Side-chain swaps in a minibinder against acylphosphatase

A phenylalanine sits on a loop just ahead of a helix in the target, an acylphosphatase from Gammaproteobacteria. A 94-residue minibinder meets this site mainly with its third and fifth helices. All structures and effects on binding here are computed, not measured.

Target sequence: MDEKLNSSNKPIIVRRFIVSGKVQGVFFRTSTREQALSRNLSGYAKNLHSGQVEVLAQGDPELIEELFQWLHLGPKLARVDSVIEVGAGCELELEGFKIF

Starting binder: MTFDEVIEKYKNSSLEEMLRAYVKFAKENRLSRIEFIELMAIVAQNHKSERRGLKRAIRRAFKELGLDEELLEDFLREMNDDFGYDEEEEEEDD

The two are predicted to dock like this:
Amino acid sequence: MDEKLNSSNKPIIVRRFIVSGKVQGVFFRTSTREQALSRNLSGYAKNLHSGQVEVLAQGDPELIEELFQWLHLGPKLARVDSVIEVGAGCELELEGFKIF
Amino acid sequence: MTFDEVIEKYKNSSLEEMLRAYVKFAKENRLSRIEFIELMAIVAQNHKSERRGLKRAIRRAFKELGLDEELLEDFLREMNDDFGYDEEEEEEDD
């Protein structure tokens, strides 16, 4: 009885991305959160010490793919050089989308 | 006036002038939350040296647009992180 009554039976998956470029100092994380929330995705965007941003997204596979495509563009102040997908690991379900 | 034109027109304006213009533009053009965040990012980049004055101005702008507090808190957190603003007091020197 804990399954949500949504419009589809699509699985919930987790994907993880590393975003490189001029992506810190440009409000990349806040923008990513808004893009994720508009798609009912949960997860996080986290600044890495390398200057990259780590994005973990959980939810509908097609909507995660849309987020993945947007990550290649980023917000106006950013310059995204690459977005690579890395192993997601075993993650606990997260509520909402957070920035770190 | 276009999104890029309003950005260029006010790029050298004071904090209050830039915010007033961007908030007016956002209301008149019914900008999305994403578009408004991009305008506020430009305000923050241009006036980051104004620290507490900038934070107060951003809070007013989000409130005027009726944006939720979670979005505001995320924006301010990212601003603090990226600009080196700490929660600890940054006391002025004697």

Each trial makes its swaps in the baseline, the best binder so far. Target residues are always labelled as such; all others are the binder's.

Trial 1. L72E and R77K both fall in helix 5, where L72 has no stable target contact and R77 only grazes target I99. The pair is predicted to favor binding and becomes the baseline. E72 makes no lasting contact either, but K77 settles against target I99, and Q45 reaches target L77. Closer packing may explain the gain, though neither swap is tested alone.

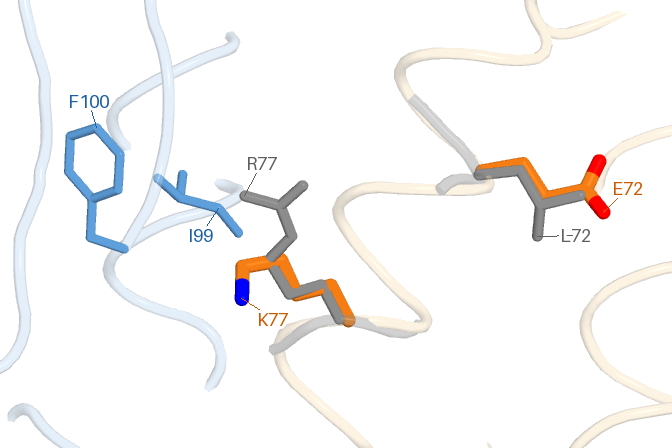
R77K and L72E with target I99 and F100, showing old side chains in gray, new ones in orange and target residues in blue. Throughout, dashed lines are the polar contacts of just the one model drawn; the text goes by what most predictions agree on, which may be fewer bonds.

Trial 2. In helix 3, I34M replaces a residue lying against target E34 and Q35, and Q45N shortens one that touches target L77 and hydrogen-bonds to the backbone of target G25. The variant is predicted to bind more strongly, and both swaps are kept. M34 lies along target S31 and E34, while N45 retains only the hydrogen bond. Flexible methionine may fit better, or the shorter amide may cost less to order.

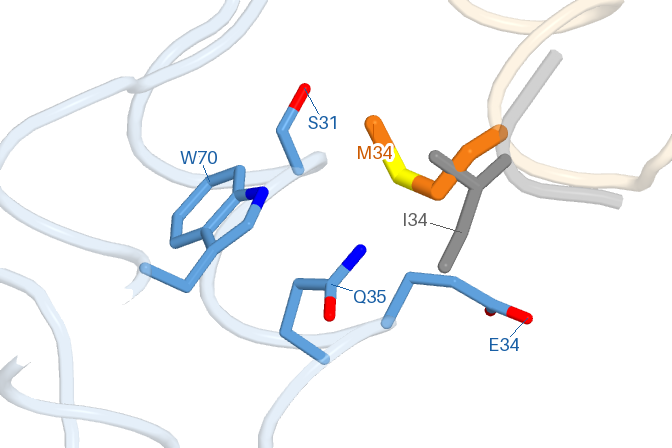
I34M with target S31, E34, Q35 and W70.

Trial 3. E78M replaces a helix 5 glutamate that hydrogen-bonds to the target backbone from F27 through T30 and to the target T30 side chain, and pairs with target R29. Once it is made, the binder is expected to grip far more loosely, so the baseline stands. M78 touches only target I99, and N45 loses its hydrogen bond. The carboxylate probably caps the exposed amides at the start of the target helix, which methionine cannot do.

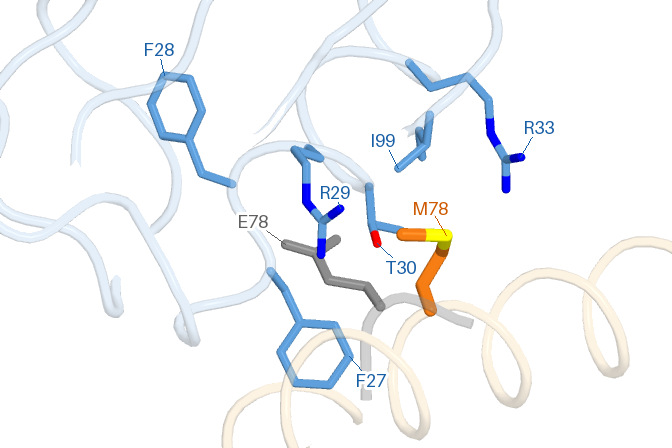
E78M with target F27 through T30 and I99.

Trial 4. M34Y puts a ring where methionine meets target S31 and E34. D82T replaces a helix 5 aspartate that pairs with target R29 and hydrogen-bonds to the target's N47 and G25 backbone. Together they greatly weaken modelled binding and are dropped. Y34 adds target Q35 and W70, but T82 merely rests on target G25. The lost polar bonds are the likelier cause, although tyrosine may share the blame.

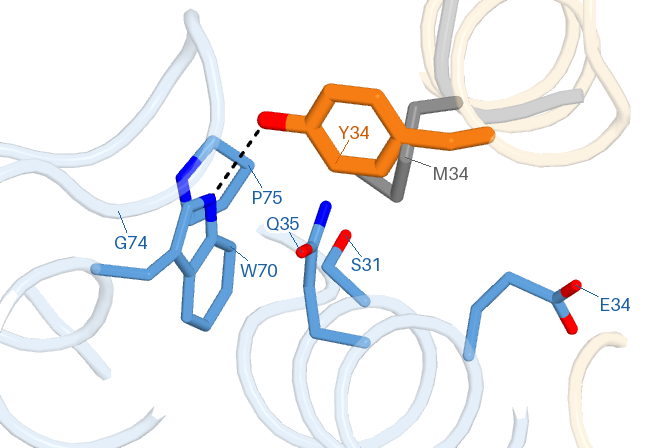
M34Y with target S31, E34, Q35 and W70.

Trial 5. I42E puts a charge where helix 3 leans on target L77, and E78M again replaces the capping glutamate. The combination strongly disfavors predicted binding and is discarded. E42 hardly reaches target L77, while M78 lies against target F27, R29, T30 and I99 without polar bonds. Filling the space is apparently not enough, and since E78M alone is so costly, I42E cannot be judged.

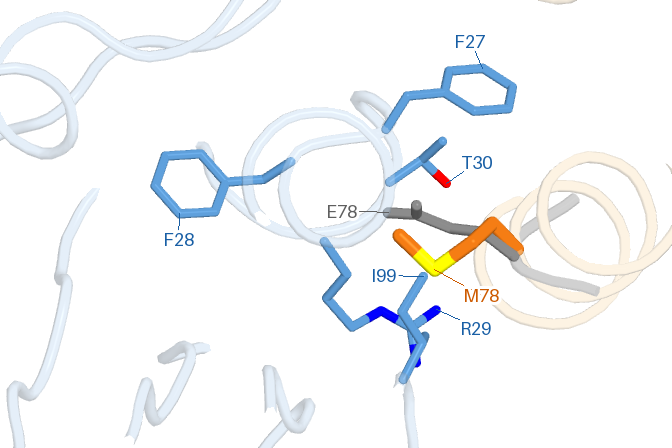
E78M with target F27, F28, R29, T30 and I99.

Trial 6. D74A trims a helix 5 aspartate that forms a salt bridge with target R33 and touches target I99. The variant is computed to bind more strongly and becomes the baseline. A74 keeps its backbone hydrogen bond to target T30 and still meets target R33, but the salt bridge and the target I99 contact go. These losses do not explain the gain; perhaps alanine steadies the helix or avoids the cost of desolvating a charge.

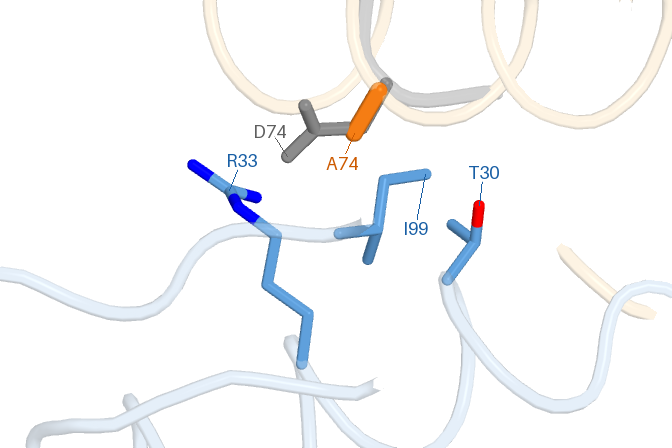
D74A with target T30, R33 and I99.

Trial 7. F3L shrinks a helix 1 residue resting on target K76, and R33Y replaces the helix 3 arginine paired with target E34. With both made, the expected grip is about as tight as before, and the baseline stays. L3 only brushes target K76, Y33 meets target E34 without a salt bridge, and N45 loses its hydrogen bond. None of the lost interactions seems essential.

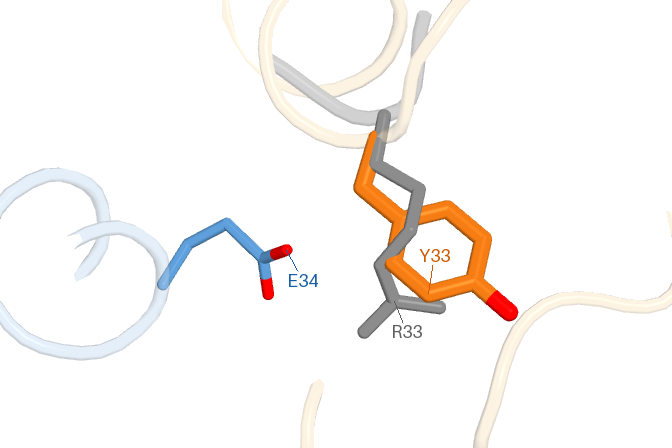
The binder's R33Y with target E34.

Trial 8. A41S adds a hydroxyl to a helix 3 residue facing target F27. It leaves predicted binding essentially as is and is not adopted. S41 still meets the ring, though E38 loses its hydrogen bond to the backbone of target K76. Serine is presumably small enough for the same space.

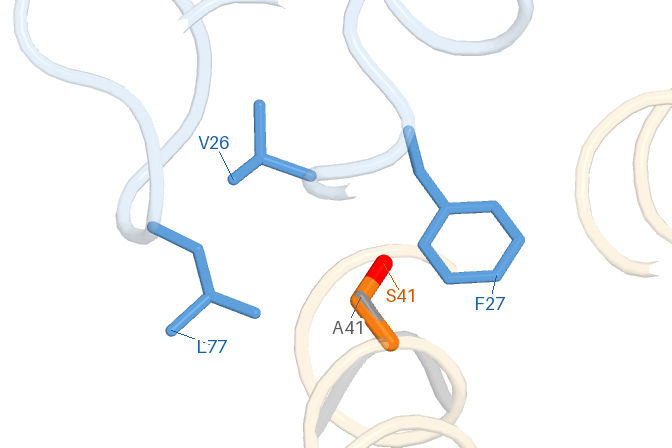
A41S with target V26, F27 and L77.

Trial 9. D4Y replaces the helix 1 aspartate paired with target K76, and M79F changes a helix 5 neighbor of target F27. The pair disfavors computed binding and is set aside. Y4 finds no lasting partner, F79 still touches target F27, and E38 loses its hydrogen bond. Either the missing charge pair or the stiffer ring at 79 could be responsible.

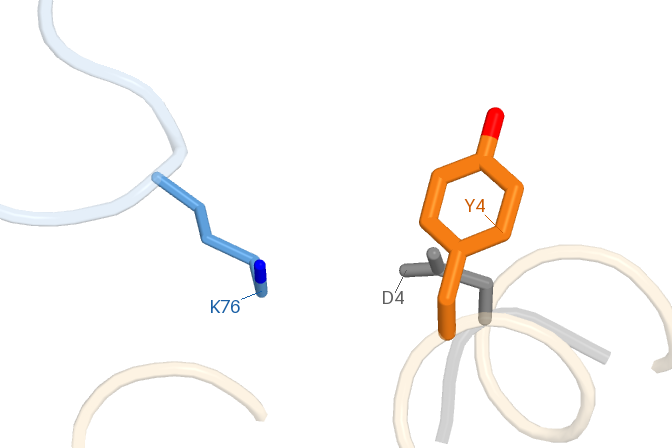
D4Y with target K76.

Trial 10. A74L enlarges the alanine beside target T30 and R33, and D82P replaces the aspartate bonded to target G25, R29 and N47. The variant is predicted to bind far less strongly and is dropped. P82 makes backbone hydrogen bonds with target R29 and N47 but no salt bridge, L74 loses the bond to target T30, and K77 leaves target I99. Lost charge, added bulk or proline's distortion of the helix could each contribute.

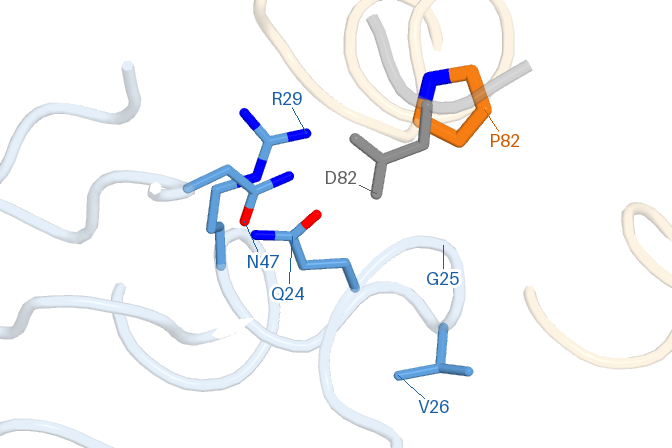
D82P with target G25, R29 and N47.

Trial 11. F75I replaces a helix 5 ring lying against target F27 and T30, while D82I makes the partner of target G25, R29 and N47 hydrophobic. Once they are made, the modelled grip is much looser, and the baseline holds. I75 keeps only target F27, and I82 sits against target G25 and F27. Nonpolar contact probably cannot replace the aspartate's bonds, though losing the ring may also hurt.

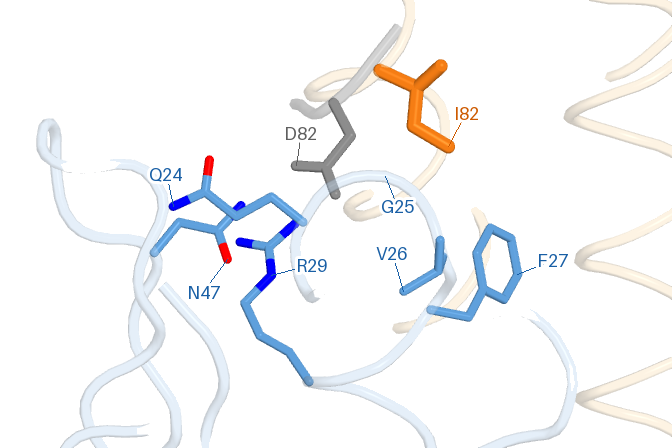
D82I with target G25, F27, R29 and N47.

Trial 12. E38T shortens a helix 3 glutamate that lies along target P75 and K76 and hydrogen-bonds to the latter's backbone. The swap leaves computed binding about where it is and is not kept. T38 retains only a packing contact with target K76, from which F3 slips away. The hydrogen bond appears dispensable.

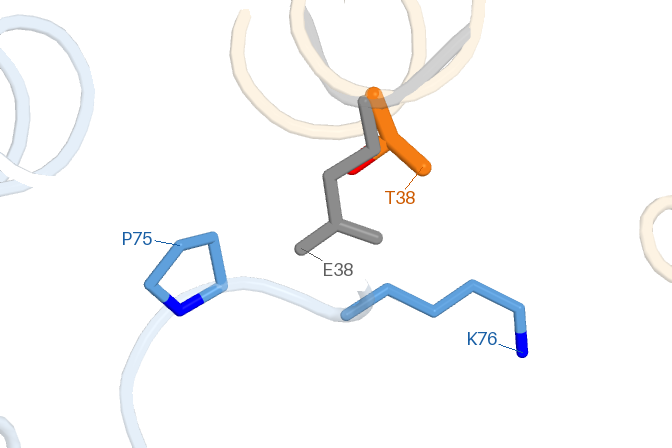
E38T with target P75 and K76.

Trial 13. R33K alters the partner of target E34, and K77F puts a ring where lysine meets target I99. Their predicted influence on binding is neutral, and the baseline is unchanged. K33 touches target E34 without a salt bridge, while F77 spans target I99 and F100. Both positions seem tolerant, although a gain and a loss could be cancelling.

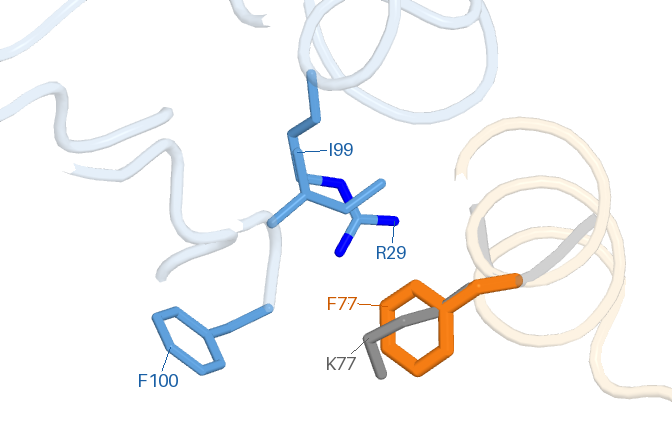
K77F with target R29, I99 and F100.

Trial 14. L71W enlarges a helix 5 residue that skims target T30, R33 and E34, and F75I again replaces the ring against target F27 and T30. The variant is computed to bind far more weakly and is discarded. Both new residues keep the old partners, but F83 leaves target F27. The contacts explain little of so large a drop; the fit around that ring may be disturbed.

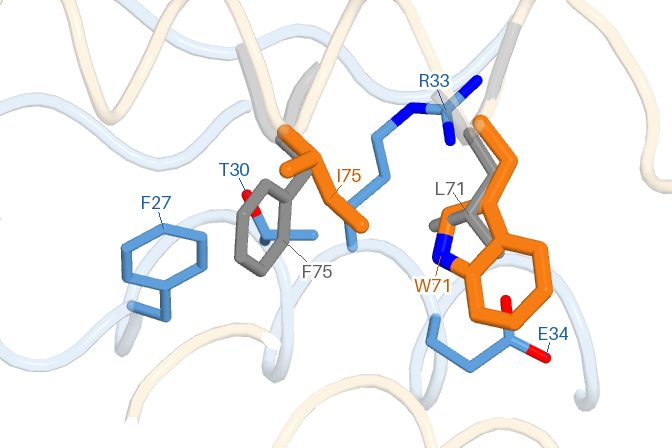
F75I and L71W with target F27, T30, R33 and E34.

Trial 15. E78I and D82Q neutralize the acids that hold the target's loop backbone and flank target R29. With these made, the binder is expected to hold on far more loosely, and neither is kept. Q82 hydrogen-bonds to the backbone of target G25, V26 and F27, but I78 offers only packing, and both salt bridges vanish. A neutral amide's new bonds apparently cannot make up for the missing carboxylates.

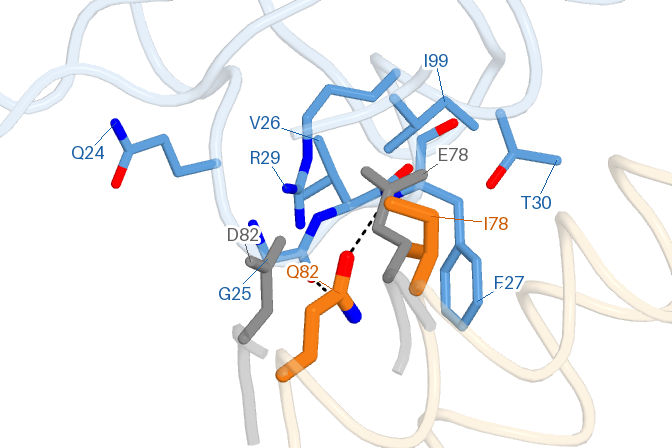
E78I and D82Q with target G25, V26, F27, R29 and T30.

Trial 16. K77R restores arginine beside target I99, and E78D shortens the acid bonded to target F27 through T30. They weaken predicted binding, so the baseline stays. D78 still pairs with target R29 and bonds to target T30, but loses the backbone of target F27, F28 and R29. Reach probably matters as well as charge, though reversing an earlier swap may contribute.

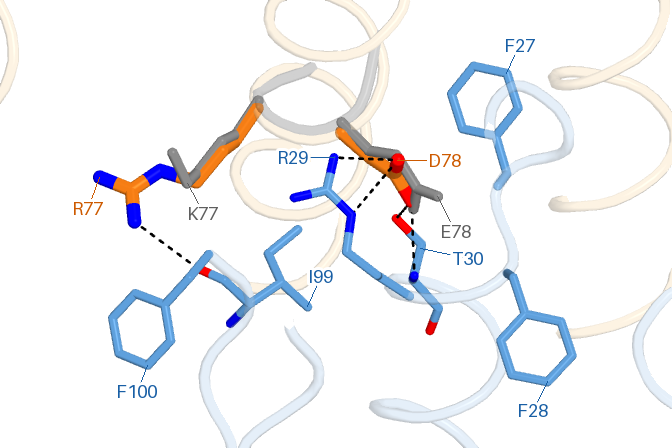
E78D and K77R with target F27 through T30, I99 and F100.

Trial 17. E38D shortens the acid lying along target P75 and K76. Its modelled influence on binding is neutral, and it is not adopted. D38 keeps the hydrogen bond to the backbone of target K76 but gives up target P75. As with threonine, the position looks permissive.

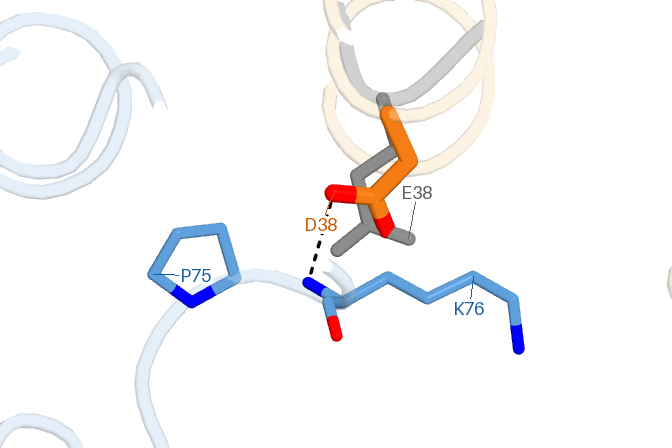
E38D with target P75 and K76.

The best design is the baseline from trial 6, carrying I34M, Q45N, L72E, D74A and R77K. It is predicted to bind far better than the starting binder, with a confidently modelled interface.

Final binder: MTFDEVIEKYKNSSLEEMLRAYVKFAKENRLSRMEFIELMAIVANNHKSERRGLKRAIRRAFKELGLDEELEEAFLKEMNDDFGYDEEEEEEDD

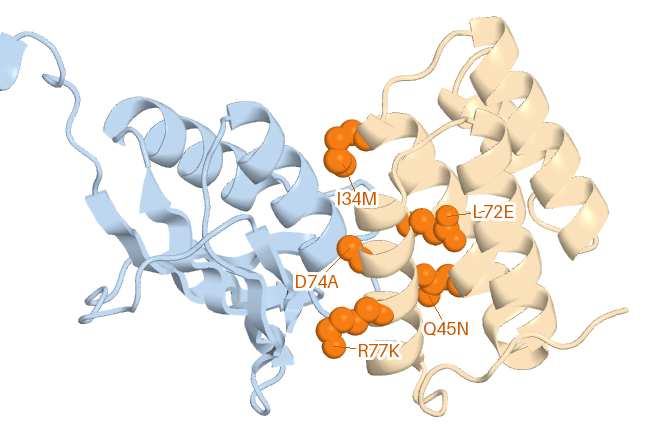
The final complex, with the target pale blue, the binder pale orange and side chains that differ from the start as orange spheres.

Above all, the predictions favor carboxylates facing the target's stretch from G25 to T30. Position 78 wants glutamate, long enough to reach the backbone there while pairing with target R29. Position 82 appears to want aspartate, bridging target G25, R29 and N47, although it is only ever changed alongside another residue.

Around target F27, the favored design has a nonpolar cradle of A41, A44, F75, M79 and F83, with serine tolerated at 41. Alanine is preferred to aspartate at 74, while M34 with N45, and E72 with K77, are favored as pairs. Positions 3, 33 and 38 allow some latitude. The predictions argue against neutralizing 78 or 82, even in exchange for new packing, and, on the evidence of paired swaps, against shortening 78, putting isoleucine at 75 or combining D4Y with M79F.